# Designing a nanobody against the HicA-like protein YcfA

The site on YcfA, a predicted RNA-binding protein of the HicA-like mRNA interferase family, poses a problem of mixed chemistry. Its strands and loops set tyrosine, valine, proline and methionine among glutamates and arginines, so a binder has to cover nonpolar surface without stranding the charges beside it.

Target sequence: MRSREVIQLIEADGWYEVEVKGSHHQFRHPMKKGRVTVPHPKSDLPKGTVHSILKQAGLKQSSGFDSSNISGDAQ

Starting nanobody: QVQLVESGGGMVQPGGSLRLSCAASGFTSEPYAMSWVRRAPGKGPEWVSTIGDRNGKTYYADSVKGRFTISRDNAKNTLYLQMNSLKPEDTALYYCARDDYDSYTGDYDLHWGQGTQVTVSS

All structures and changes in binding described here are computed, and none has been checked by experiment. Numbering is sequential along each chain, not an antibody scheme.

In the starting model, the binder's three CDR loops converge on target Y16, its framework covers target P30 and M31, and CDR3 reaches target R28 and R35. Each variant is made from the best design so far and compared with it.

## Around target Y16 and R28

Y59K/D99N changes two binder residues that lie against target Y16. Y59 in CDR2 also touches target E11, while D99 in CDR3 hydrogen-bonds to Y16 and forms a salt bridge with target R28. The predicted effect is strongly negative, and no reliable pose emerges. Losing an aromatic contact and a charge pair together is a plausible cause.

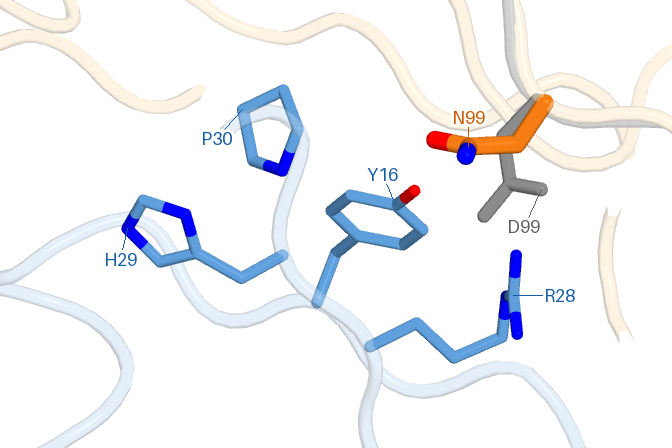
D99N near target Y16, R28 and P30, with the variant laid onto the earlier pose, the old side chain gray, the new one orange and target residues blue. Throughout, dashed lines are the polar contacts of just the one model drawn; the text follows the consensus of the predictions, so the two can differ.

D99M alone replaces the carboxylate that links target Y16 and R28. The variant scores below the starting design, and its placement is uncertain. Methionine can neither pair with arginine's charge nor accept a strong hydrogen bond, which likely explains the loss.

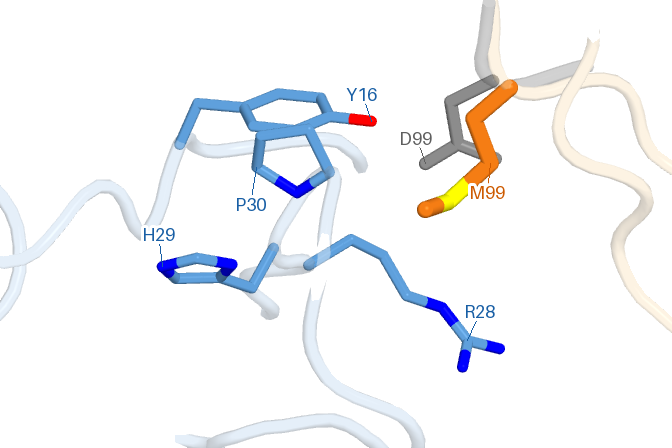
D99M beside target Y16, R28, H29 and P30.

G106Y/Y108S alters CDR3, where G106 grazes target R35 and Y108 rests on target R28. The predicted effect is neutral, and the mutations are not kept. Y106 lies against R35 and hydrogen-bonds to target K21, while S108 hydrogen-bonds to R28. These gains may offset the loss of the ring at 108.

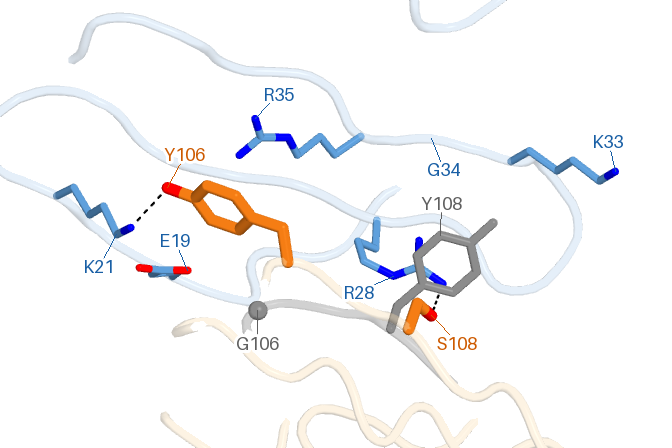
G106Y/Y108S with target K21, R28 and R35.

A33P changes a CDR1 alanine that touches target Y16. The modelled interface improves, and A33P is carried forward. Proline keeps that contact and may stiffen the loop while adding little bulk. Binder Y32 leaves target V18, but binder S103 now meets target E19, and binder Y108 touches target G34 and hydrogen-bonds to its backbone.

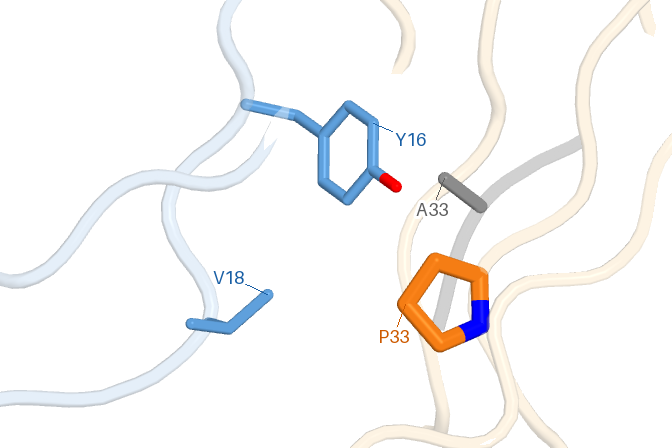
A33P beside target Y16 and V18.

Y59W/D99L enlarges Y59, which touches target E11 and Y16 and now hydrogen-bonds to the target E17 backbone, and removes the charge facing target R28. It comes out far behind in the prediction, with no dependable pose. Leucine resembles aspartate in shape but cannot make its polar bonds, and tryptophan lacks tyrosine's hydroxyl, so either could contribute.

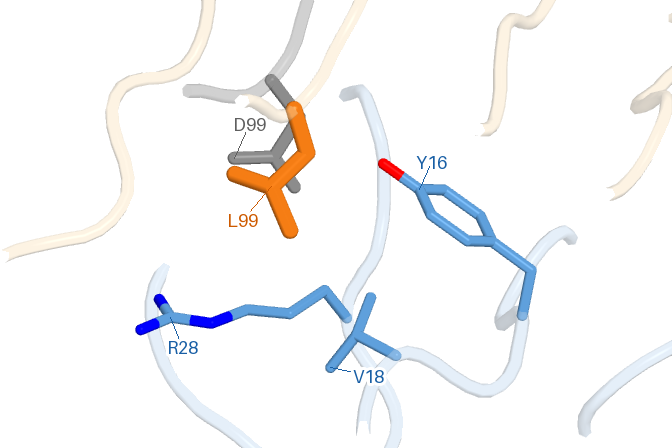
D99L with target Y16, V18 and R28.

D99L/S103R replaces the aspartate bonded to target Y16 and R28, along with the serine touching target E19. The modelled interface deteriorates sharply, and the binder cannot be placed with confidence. Arginine could in principle pair with E19, but nothing suggests that this makes up for the aspartate.

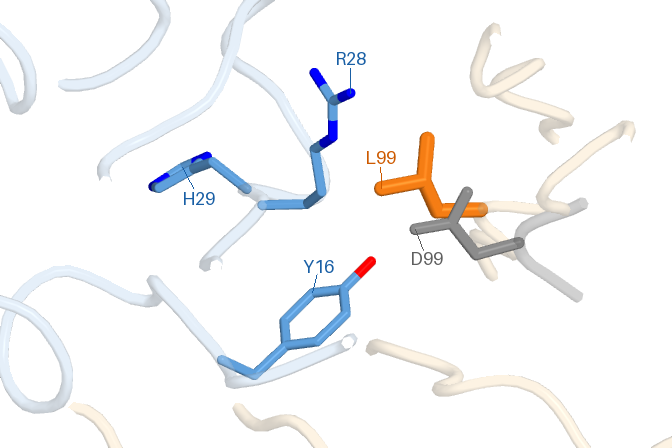
D99L with target Y16, R28 and H29.

## The edges of CDR1 and CDR2

S29L/R54K changes two binder residues with no stable target contact. It scores below the best design so far. Neither new side chain engages the target, yet binder V37 loses target P30, and binder Y101 and S103 lose target E19. An indirect effect on loop shape is possible, but the contacts do not establish one.

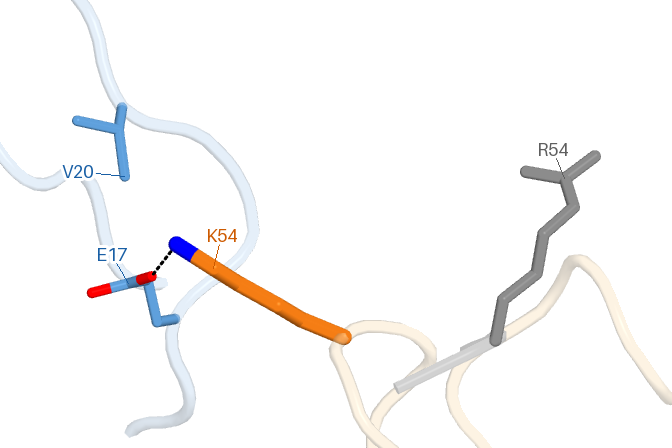
R54K near target E17 and V20, with the old binder laid onto the new pose.

## The CDRs across the target's strands

P33W/D99M puts a large ring in place of the proline on target Y16 and removes the aspartate's bonds to target Y16 and R28. The predicted effect is strongly negative. W33 reaches target Y16 and V18, M99 leans on R28, and binder D107 takes over the salt bridge, but binder Y101 loses target V18, E19 and R28. The rearranged contacts appear to be a poor substitute.

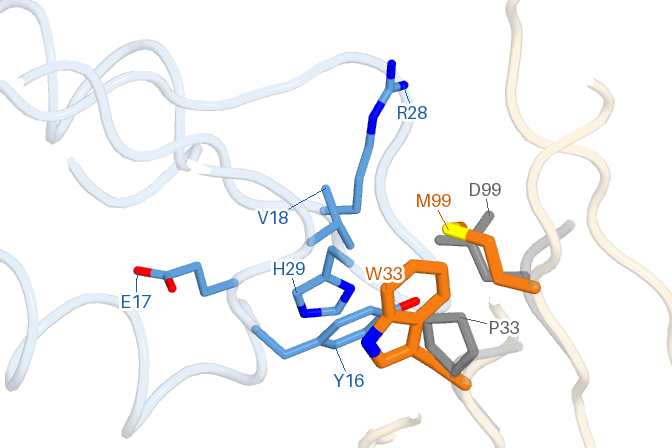
P33W/D99M with target Y16, V18 and R28.

P33S/Y108L replaces the proline on target Y16 and the tyrosine spanning target R28 and G34. This variant scores far below the best design so far. S33 adds a hydrogen bond to Y16, but L108 only brushes R28 and loses the bond to the G34 backbone. A looser CDR1 and a less anchored CDR3 are both plausible causes.

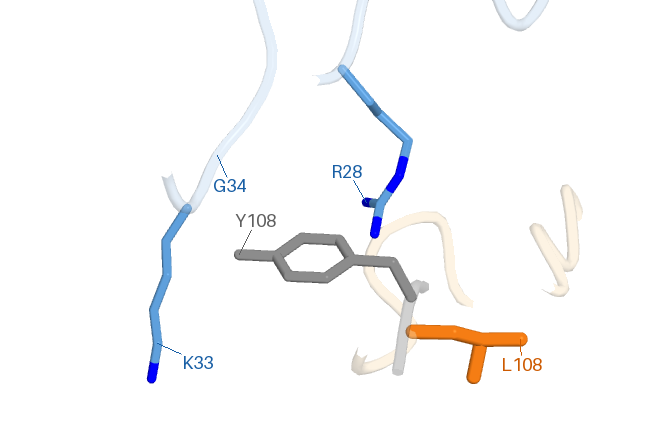
Y108L beside target R28, K33 and G34.

P33M/D99Y enlarges two binder residues touching target Y16, one of them the charged partner of target R28. The modelled interface deteriorates greatly, leaving no trustworthy pose. Crowding around Y16 may compound the loss of charge.

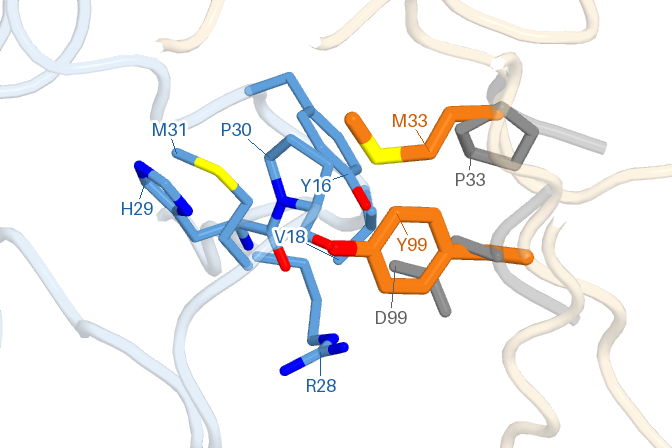
P33M/D99Y near target Y16, V18 and R28, with the variant laid onto the earlier pose.

T50Q/D99E lengthens both the CDR2 threonine against target Y16 and the acid bonded to target Y16 and R28. It comes out far behind in the prediction, and its pose is unresolved. Since the charge is preserved, side-chain length may matter at either position or both.

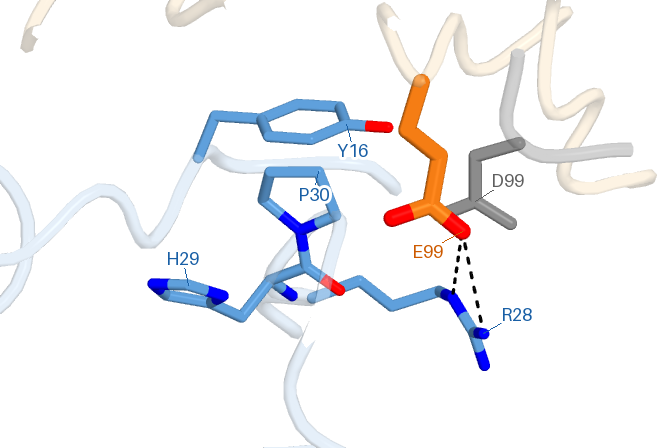
D99E with target Y16, R28, H29 and P30.

D99W/L110Y introduces aromatic rings at that same aspartate and at the CDR3 leucine on target P30. The predicted effect is negative, and the binder shifts. W99 covers target Y16, V18 and R28, while Y110 touches target H29 and P30 and hydrogen-bonds to the H29 backbone. Binder D53 now bonds to Y16, but the salt bridges from binder D99 and K57 are gone, which may outweigh the added packing.

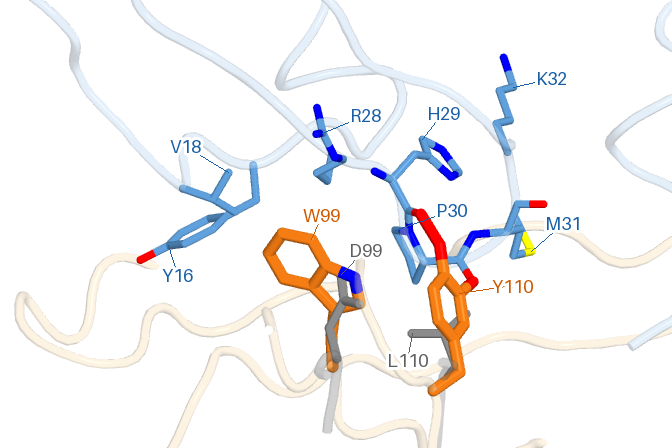
D99W/L110Y with target Y16, V18, R28, H29 and P30.

T50W/Y108T enlarges the threonine on target Y16 and shortens the tyrosine on target R28 and G34. The variant scores far below the best design so far and has no reliable placement. Tryptophan may not fit beside Y16, and threonine probably cannot reach G34.

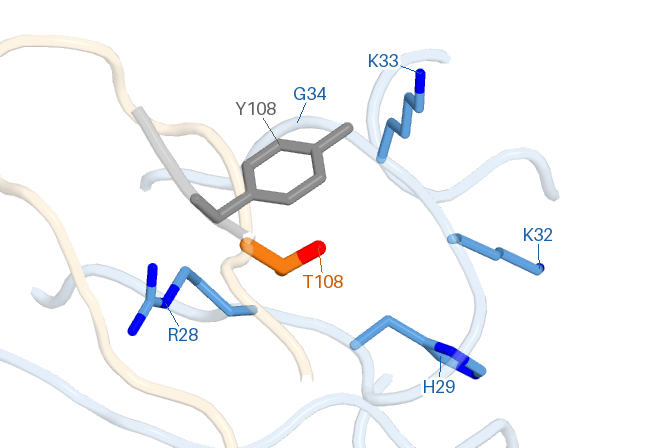
Y108T beside target R28, K33 and G34.

D99A/Y108D removes the acid facing target Y16 and R28 and puts one where tyrosine meets target R28 and G34. The modelled interface deteriorates. D108 forms a salt bridge with R28, touches target K33 and keeps the bond to G34, but A99 leaves Y16 and hardly reaches R28. Relocating the charge seems to recover only part of what D99 does.

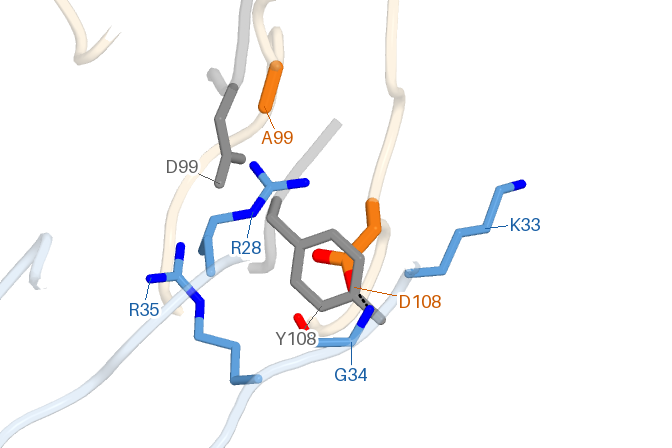
D99A/Y108D near target R28, K33 and G34, with the old binder laid onto the new pose.

## The periphery and target P30

R54K/D109S changes a CDR2 and a CDR3 residue, neither in lasting contact with the target. It comes out ahead in the prediction, and both mutations join A33P. The new residues also make no stable contact, but binder D107 pairs with target R35 and binder Y108 engages target V18, while binder Y101 loses contacts. Removing the charge at 109 may let CDR3 settle differently. R54K also appears in the losing S29L variant, so its own contribution is unclear.

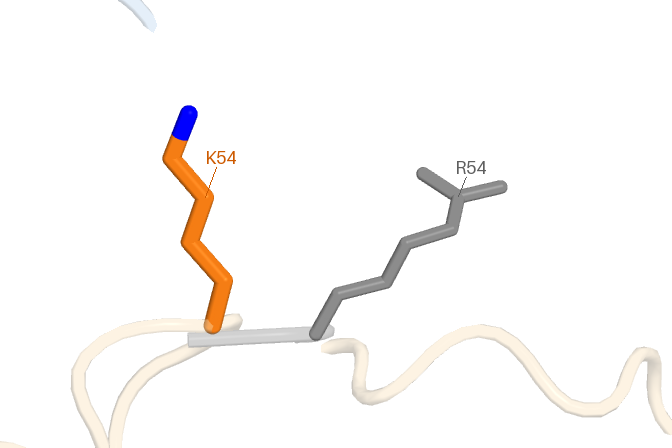
R54K, with no target residue close enough to be drawn.

L110F alone enlarges the leucine resting on target P30. Its predicted effect is negative. F110 touches target R28 as well as P30, and binder Y101 regains some contacts, but binder D107 loses target R35 and binder Y108 loses target V18. The ring may disturb how CDR3 sits around R28.

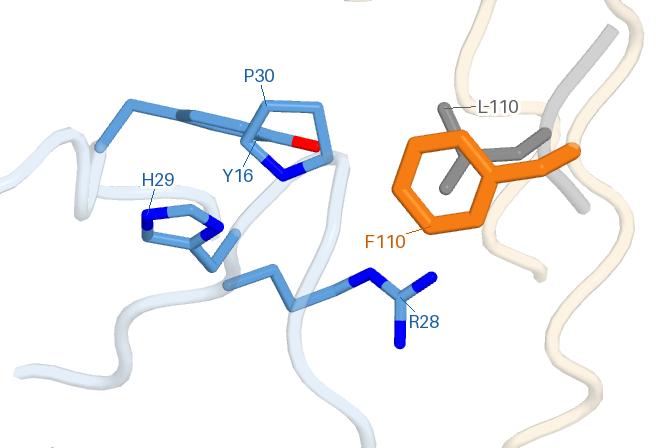
L110F with target Y16, R28, H29 and P30.

T58L/L110I changes a CDR2 threonine with no stable target contact and the leucine on target P30. The variant scores above the best design so far, and both mutations are kept. L58 stays off the target, I110 holds P30, and binder W112 regains its starting contact with target M31. Isoleucine's branching may suit this patch, though the two mutations are not tested separately.

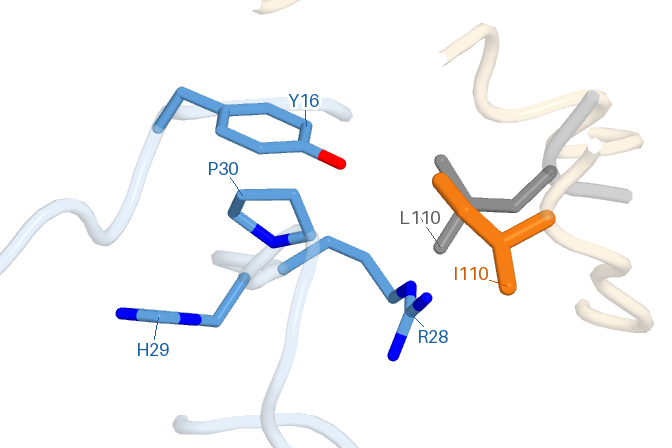
L110I with target Y16, R28, H29 and P30.

## The face from target Y16 to G34

T50W/Y108L replaces the threonine against target Y16 and the tyrosine that rests on target R28 and bonds to the target G34 backbone. The modelled interface deteriorates severely, with no credible pose. As with T50W/Y108T, crowding at 50 and a lost hydrogen bond at 108 are possible causes.

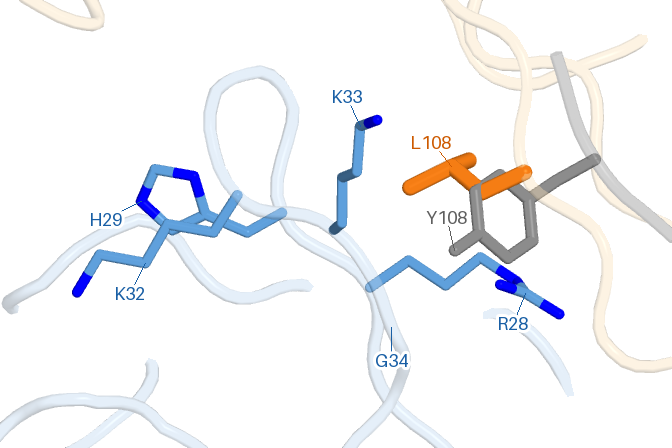
Y108L with target R28, K33 and G34.

D99V/S103F makes two CDR3 residues hydrophobic: the aspartate bonded to target Y16 and R28, and a serine that only skims target E19. It comes out far behind in the prediction, and its contacts cannot be read reliably. Valine's inability to make the aspartate's bonds is a likely factor, though phenylalanine may add to the loss.

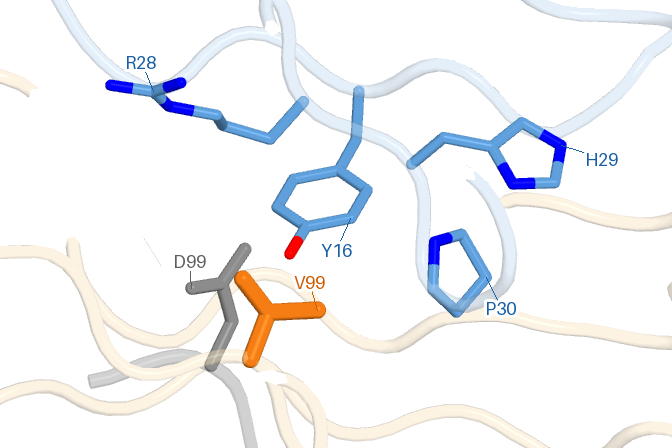
D99V with target Y16, R28, H29 and P30.

## The whole interface

The best design overall is A33P/R54K/T58L/D109S/L110I. It comes out far ahead of the start in the prediction, with a confidently modelled interface.

Final sequence: QVQLVESGGGMVQPGGSLRLSCAASGFTSEPYPMSWVRRAPGKGPEWVSTIGDKNGKLYYADSVKGRFTISRDNAKNTLYLQMNSLKPEDTALYYCARDDYDSYTGDYSIHWGQGTQVTVSS

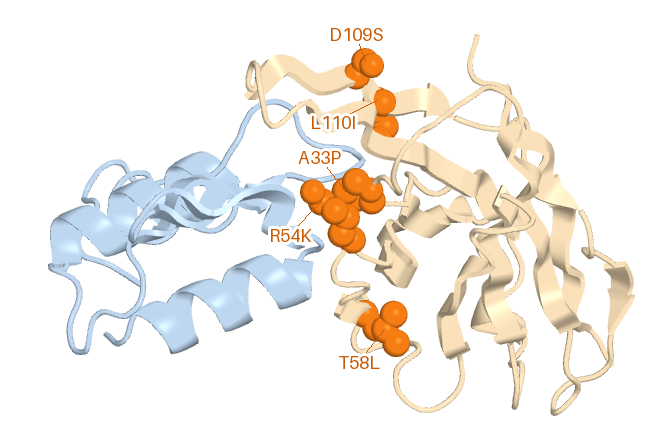
The final complex, with the target pale blue, the binder pale orange and side chains that differ from the start as orange spheres.

The predictions favor a binder that surrounds target Y16 and answers the charge of target R28. Aspartate at binder position 99 serves both, and every variant that replaces it falls behind, although only D99M tests this alone. Around Y16, the favored set is proline at 33, a compact threonine at 50 and tyrosine at 59, with binder K57 pairing with target E11 nearby. Binder Y101 and Y108 lie against R28 and hydrogen-bond to target E19 and G34, respectively. Serine at 108 is tolerated alongside G106Y.

Target P30 and M31 are covered by binder S35 and the largely hydrophobic group of V37, P45, W47, I110 and W112, with an aliphatic side chain preferred at 110. The predictions argue against replacing D99, adding bulk at 33 or 50, or putting leucine at 108, though the last two warnings rest on paired mutations. They favor keeping the central polar bonds intact and making modest changes in the loops around them.